Substitutions in an antibody against a PemK/MazF family toxin

The target was a type II toxin-antitoxin system PemK/MazF family toxin: MFSDKRRGDIWWMVDTHRKPADTCLIRGDRPVIVVSSDSANQTGNTVTVVPMTSSPARLARGDGYCDNVLLLGYGEPSMALPRQVHGADRADLQQYLGHLTDADMRRLDAALQSALGL

The starting antibody Fv, numbered sequentially along each chain, was: VH: QVQLQQPGAELVQPGTSVRLSCKASGYNFDLFSMHWVKQRPGQGLEWIGEINVYNGQVNYNEKFKTKATLTVDKSSSTAYMQLSSLTSEDSAVYYCTRASLGTMSFAYWGQGTLVTVSA VL: DIQMTQSPASLSASVGETVTITCRASGNISGGLAWYQQKQGKSPQLLVYNEHEDSDGVPSRFSGSESGTQYSLKINSLQPEDFGSYYCQHYENFTYTFGSGTKLELK

Here is the predicted structure of the unmutated complex.
Amino acid sequence: MFSDKRRGDIWWMVDTHRKPADTCLIRGDRPVIVVSSDSANQTGNTVTVVPMTSSPARLARGDGYCDNVLLLGYGEPSMALPRQVHGADRADLQQYLGHLTDADMRRLDAALQSALGL
Amino acid sequence: QVQLQQPGAELVQPGTSVRLSCKASGYNFDLFSMHWVKQRPGQGLEWIGEINVYNGQVNYNEKFKTKATLTVDKSSSTAYMQLSSLTSEDSAVYYCTRASLGTMSFAYWGQGTLVTVSA
Amino acid sequence: DIQMTQSPASLSASVGETVTITCRASGNISGGLAWYQQKQGKSPQLLVYNEHEDSDGVPSRFSGSESGTQYSLKINSLQPEDFGSYYCQHYENFTYTFGSGTKLELK
């Protein structure tokens, strides 16, 4: 089903939980990577996501957190921020954008394990 | 570096079908949706639909679901749109386009194919 | 279905002027809104997405705003390259909707 959220998908997420301007968390509508299992995504009203950024400042730093995952080969550079993994309402993932390569999913899996102490 | 290459023009007869092509380069074609947009001369833009190249699923604007058929050939990194039962209302420029990862918006466009349905 | 009506349909202005183009939704929308510029004979080009903290593709003289169901694109100090057609675009429920368009012409 086109509306299915699958692990490794990149979706545009509408940010329904406005954060203060001085937050250290990434905020606003943005692309996210679905990292919850396909079985959980099929049966739940929430999904677990990792936000992405294309911010030049973050990309230029290379990045300041060892867990961040630089994403290349998508026609534009981007970076996954696994330390900011969070739950999201399924309905807030509104536009399918694409899917990570298997290699990048493996890098993200390793980065999540590191970020979460697993 | 993302490039979407379309032929410049197609001249076709009413009642026939035409298949438009969009060859992608500069990114992994298999991982992204491809979108199609219609623009009649001197008029605005209409979204036709999208094909999820990764899994092959298609999402159509209801207005076009019996007019357009979206397919892909992964081996050639090419998306196709077939327009059926052509009439003068189908004379337009047709663009292929891909969303940016940095925004939800269409950042990469082909140059468009002008379809002219002769009377 | 949500319709997006742009106003004005056409606008004449001089280089250096500040202009505002609006796009009104027929009902409440929850998704973002984008603006595109299209010059004569060319493909549309993404111009600006709504207020977006991490976006850096937005030229400084272009700014977006919203009030209720009305979305505005303001262009400060028009340059010669700014003349052309402008379209808003909204995405919701797997459907993309473009506004009716505004043609910005040099006076």

All structures and binding effects described here were predicted by computation, and none was measured.

Light-chain His52Ala, in CDR-L2, left predicted binding about the same. Neither histidine nor alanine made steady contact with the toxin, so the ring apparently had little to contribute. The starting antibody remained the current lead.

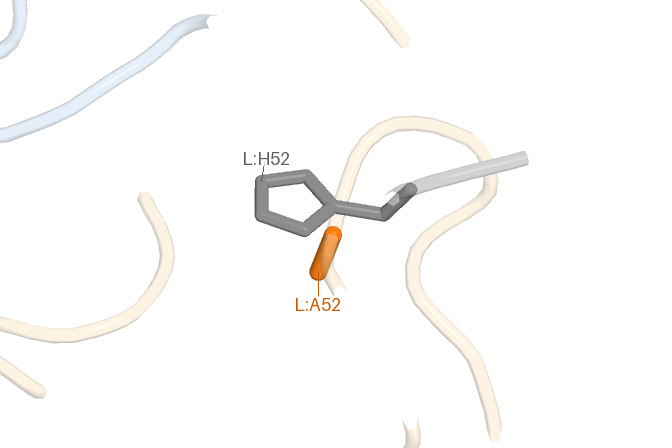
Light-chain His52Ala, with the old binder overlaid on the new pose, the old side chain gray and the new one orange; toxin residues, blue in close-ups, were too distant to draw. These views use one predicted model apiece and draw its polar contacts as dashes; the description keeps to bonds found in a majority of the models.

Heavy-chain Met104Ala, in CDR-H3, was predicted to bind far more tightly and became the current lead. Alanine kept both the packing against toxin Trp12 and the backbone hydrogen bond to toxin Gln95. Elsewhere, heavy-chain Leu31 gained a backbone hydrogen bond to toxin Tyr96 and lost contact with toxin Thr101. A methyl group may have fitted beside Trp12 more easily than the long, flexible methionine, though the contacts alone did not explain so large a gain.

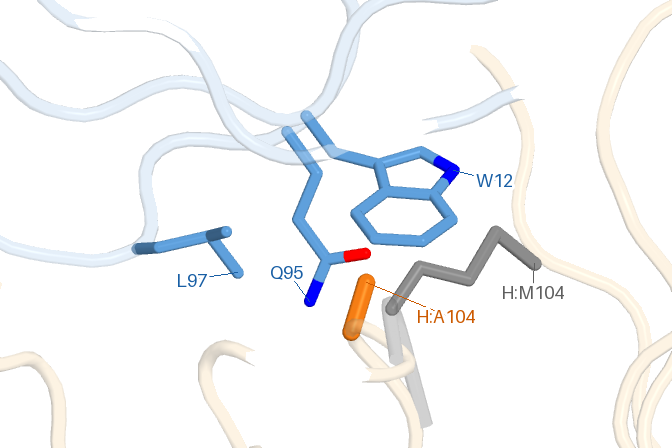
Heavy-chain Met104Ala with toxin Trp12, Gln95 and Leu97.

Light-chain Tyr49Phe, in the framework, was predicted to be neutral and was not kept. Tyrosine had rested against toxin Trp12 and hydrogen-bonded to it and to toxin Asp29. Phenylalanine, lacking the hydroxyl, held no lasting contact. A new salt bridge between light-chain Glu53 and toxin Arg58 may have offset the loss.

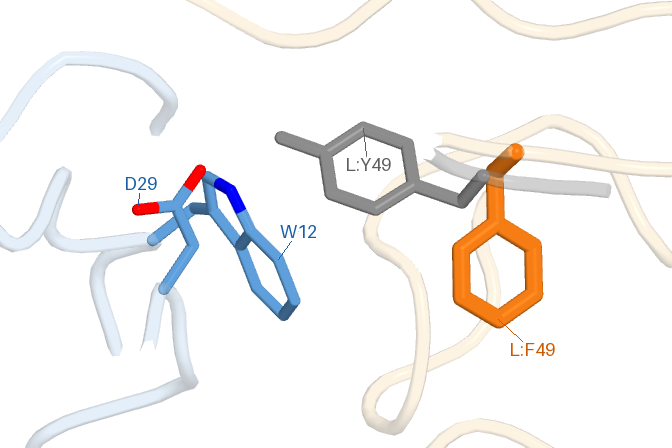
Light-chain Tyr49Phe with toxin Trp12 and Asp29.

Light-chain Phe94Tyr, in CDR-L3, made little difference to predicted binding, and the current lead stood. The ring exchanged packing against toxin Met1 for toxin Phe2, while heavy-chain Phe32 lost contact with toxin Leu97 and Gly98. Either aromatic side chain seemed to suit the toxin's nonpolar N-terminal residues.

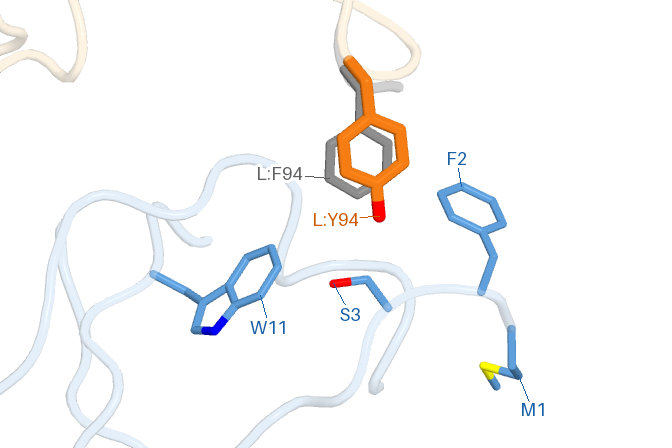
Light-chain Phe94Tyr with toxin Met1, Phe2, Ser3 and Trp11.

Heavy-chain Leu101Asn, in CDR-H3, brought a large predicted loss and was discarded. Leucine had nestled among toxin Ile10, Tyr74, Glu76 and Leu97, its backbone hydrogen-bonded to Glu76. The variant could not be placed reliably on the toxin, so its contacts were uncertain. Asparagine is close to leucine in size, but its amide needs hydrogen-bond partners and was probably costly to bury in this largely hydrophobic patch.

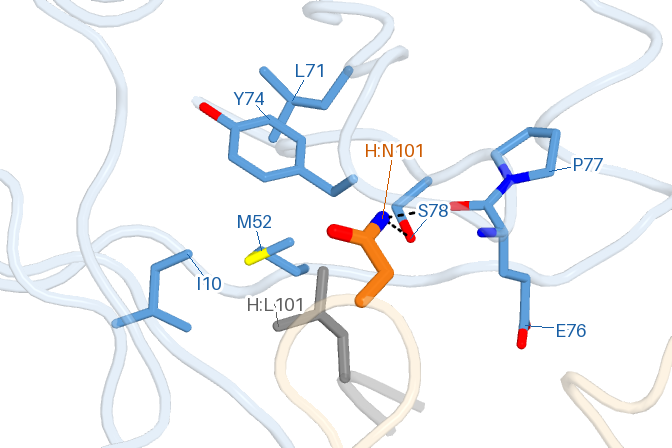
Heavy-chain Leu101Asn with toxin residues including Ile10, Met52, Tyr74 and Glu76.

Heavy-chain Tyr27Arg, in CDR-H1, was predicted to destabilize the complex greatly and was rejected. Tyrosine had lain against toxin Tyr74, whereas arginine found no steady partner. Heavy-chain Val2 also lost contact with toxin Gly75, and backbone hydrogen bonds from heavy-chain Asn28 to toxin Gly73 and from heavy-chain Leu31 to toxin Tyr96 disappeared. New contacts with toxin Tyr96 and Thr101 did not appear to compensate. The ring probably helped seat the antibody along the toxin's Gly73 to Gly75 stretch in a way that a flexible, charged side chain could not.

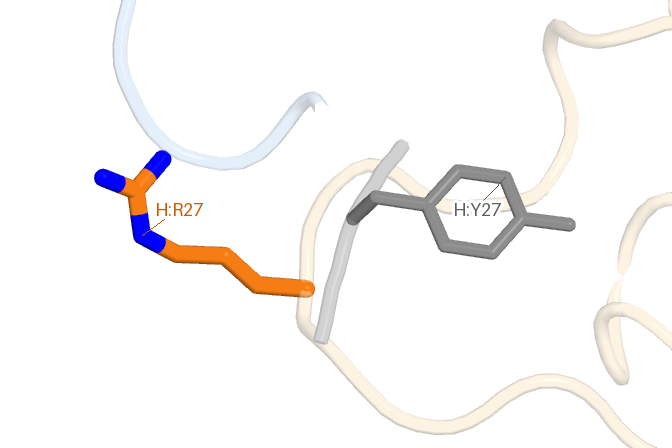
Heavy-chain Tyr27Arg, with the old binder overlaid on the new pose and no toxin residue near enough to draw.

The heavy-chain framework variant Arg98Ser was predicted to bind more weakly, so arginine stayed. It had formed a salt bridge with toxin Glu76 and a hydrogen bond to the backbone of toxin Tyr74, and the short, uncharged serine made neither. Heavy-chain Val2 and Tyr27 lost their hold on the same loop, although heavy-chain Asn28 and Ser33 gained contacts elsewhere. Arginine's reach and positive charge likely anchored this acidic loop.

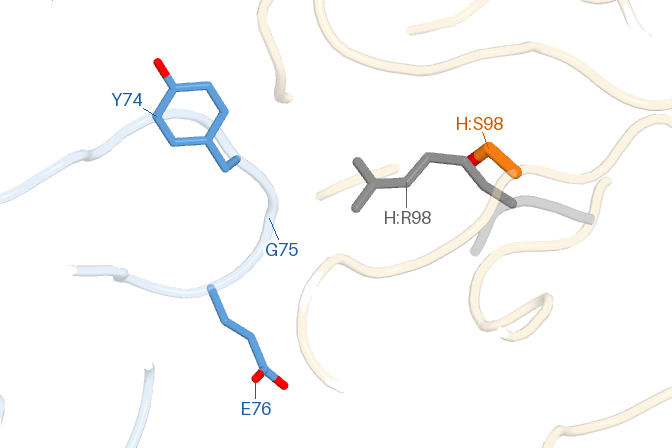
Heavy-chain Arg98Ser with toxin Tyr74, Gly75 and Glu76.

Light-chain Asp54Phe, in CDR-L2, produced no clear predicted change and was set aside. Aspartate had only grazed toxin Thr53 and Ser55, and the larger phenylalanine found nothing to settle against. Light-chain Tyr49 lost its contacts with toxin Trp12, again suggesting that these were dispensable.

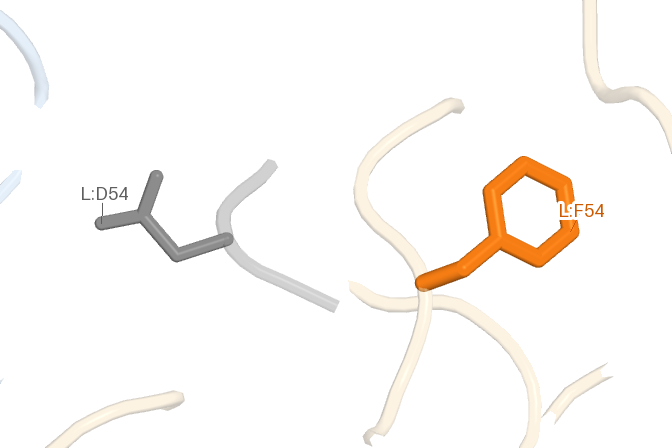
Light-chain Asp54Phe, with the old binder overlaid on the new pose and no toxin residue within drawing range.

Light-chain Gly31Arg, in CDR-L1, gave a predicted gain and joined heavy-chain Met104Ala in the current lead. Glycine had merely brushed toxin Gln94, while arginine reached out to hydrogen-bond with toxin Gln95. A long hydrogen-bond donor plausibly suited this polar surface. Shifts elsewhere may also have mattered: among them, heavy-chain Asn52 gained a hydrogen bond to toxin Tyr96, light-chain Phe94 met toxin Ser3, and heavy-chain Phe32 parted from toxin Leu97 and Gly98.

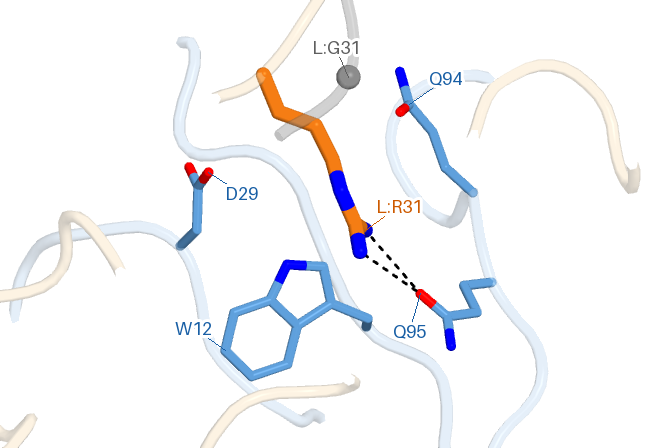
Light-chain Gly31Arg with toxin Trp12, Asp29, Gln94 and Gln95.

Heavy-chain Leu31Ser, in CDR-H1, was predicted to stabilize the complex and was added to the current lead. Serine gave up leucine's packing against toxin His99 and Thr101 but still touched toxin Tyr74. It kept the backbone pairing with His99 and added a hydrogen bond from its hydroxyl to that residue's backbone. Nearby, heavy-chain Asn28 gained a hydrogen bond to the backbone of toxin Gly73 and packed against toxin Gly73 and Thr101, while heavy-chain Leu101 lost contact with toxin Leu97. The small polar side chain probably helped both by satisfying a backbone group and by making room for its neighbor.

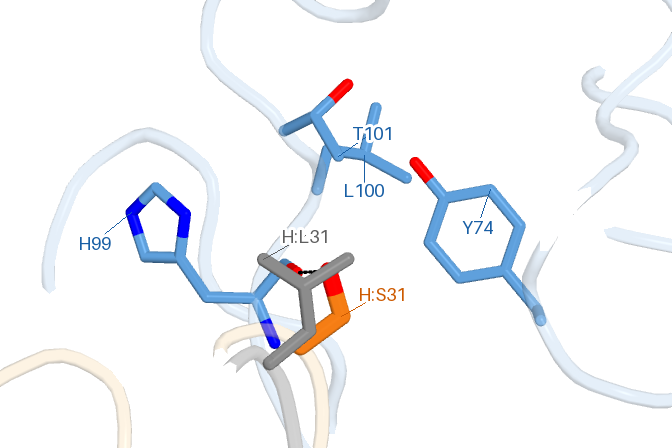
Heavy-chain Leu31Ser with toxin Tyr74, His99, Leu100 and Thr101.

Heavy-chain Tyr54Ile, in CDR-H2, was predicted to bind about as tightly as the current lead and was not adopted. Isoleucine preserved the packing against toxin His99 but could not hydrogen-bond to toxin Asp102. That bond apparently added little, perhaps because water could replace it.

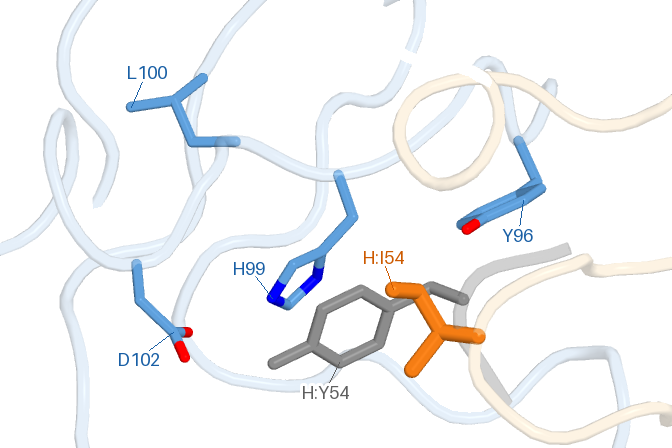
Heavy-chain Tyr54Ile with toxin Tyr96, His99, Leu100 and Asp102.

Heavy-chain Asn55Asp, also in CDR-H2, yielded neither a predicted gain nor a loss, and asparagine was retained. A glancing contact with toxin Arg6 became a salt bridge. However, heavy-chain Gln57 switched its hydrogen bond from that arginine to the backbone of toxin Phe2, and heavy-chain Tyr54 lost its bond to toxin Asp102. The new charge pair may have done little more than replace an existing interaction.

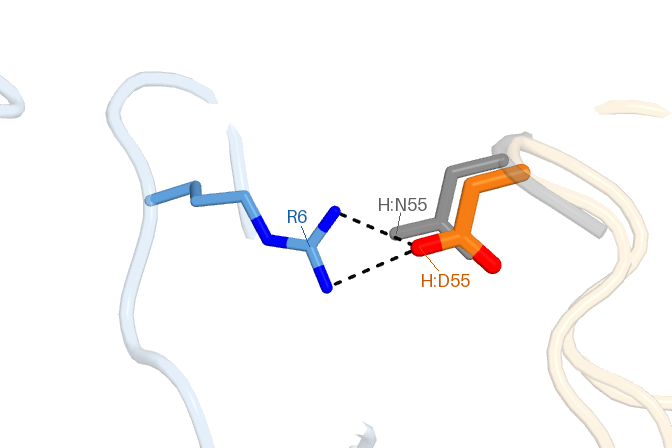
Heavy-chain Asn55Asp with toxin Arg6.

Heavy-chain Asn52Met, in the same loop, left predicted affinity essentially unchanged and was not carried forward. Methionine lay against toxin Phe2 and Tyr96 as asparagine had, but without the hydrogen bond to Tyr96. Heavy-chain Tyr54 and Gln57 lost contacts with toxin Asp102 and Phe2, respectively, while light-chain Asp54 gained hydrogen bonds and packing with toxin Ser54. These changes may have cancelled out.

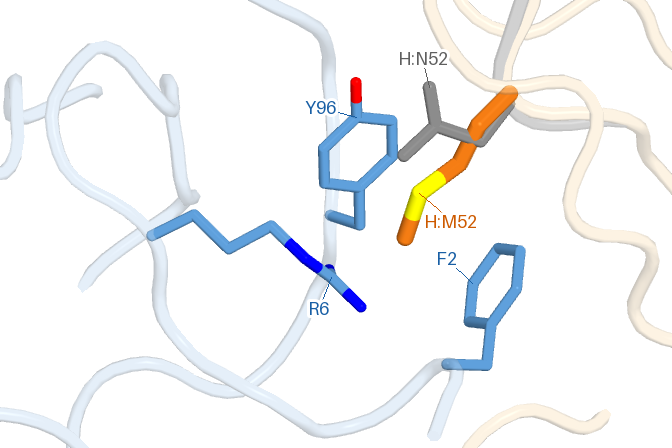
Heavy-chain Asn52Met with toxin Phe2, Arg6 and Tyr96.

Light-chain Tyr96Thr, in CDR-L3, had no appreciable predicted effect, leaving the current lead in place. Tyrosine's hydrogen bond and packing with toxin Gln95 vanished with the shorter threonine, and light-chain Tyr91 stopped packing against toxin Gln94. The contacts did not explain why these losses were tolerated.

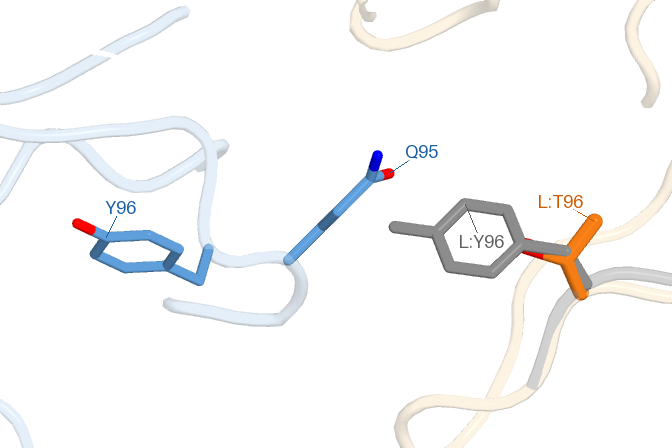
Light-chain Tyr96Thr with toxin Gln95 and Tyr96.

Heavy-chain Tyr54Leu, in CDR-H2, roughly matched the current lead in predicted binding and was not kept. Like isoleucine, leucine stayed against toxin His99 and gave up the hydrogen bond to toxin Asp102. Together these variants suggested that a bulky nonpolar surface was enough here, with or without a ring.

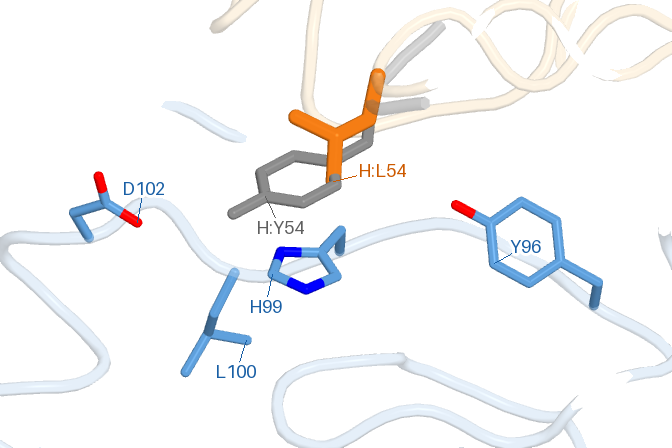
Heavy-chain Tyr54Leu with toxin Tyr96, His99, Leu100 and Asp102.

The best design overall combined heavy-chain Leu31Ser and Met104Ala with light-chain Gly31Arg, and it was predicted to bind far more tightly than the starting antibody. Its sequence was: VH: QVQLQQPGAELVQPGTSVRLSCKASGYNFDSFSMHWVKQRPGQGLEWIGEINVYNGQVNYNEKFKTKATLTVDKSSSTAYMQLSSLTSEDSAVYYCTRASLGTASFAYWGQGTLVTVSA VL: DIQMTQSPASLSASVGETVTITCRASGNISRGLAWYQQKQGKSPQLLVYNEHEDSDGVPSRFSGSESGTQYSLKINSLQPEDFGSYYCQHYENFTYTFGSGTKLELK

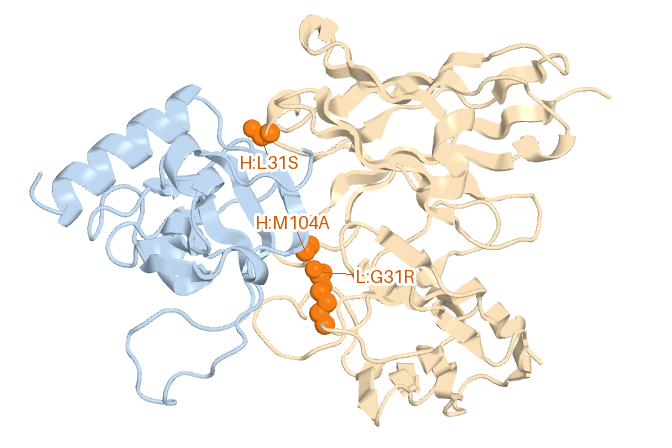
The whole final complex, with the toxin pale blue, the antibody pale orange and the side chains that differ from the start as orange spheres.

Against this toxin, the predictions favored a firm heavy-chain grip on the loop from Gly73 to Glu76 and the hydrophobic patch beside it. That meant aromatic heavy-chain Tyr27 against toxin Tyr74, positively charged heavy-chain Arg98 paired with toxin Glu76, and nonpolar heavy-chain Leu101 against toxin Ile10, Pro31 and Met52. The substitutions to avoid were those that traded that ring for a charge, removed the salt bridge or made the leucine site polar, although each position was probed with only a single replacement.

Along toxin Gln95 to His99, the predictions favored small side chains where the antibody's backbone already hydrogen-bonded to the toxin, namely heavy-chain Ala104 and Ser31, and a long donor, light-chain Arg31, where there was a gap to span. Heavy-chain positions 52, 54 and 55 and light-chain positions 49, 52, 54, 94 and 96 tolerated the substitutions tried without benefiting, even when a salt bridge was added.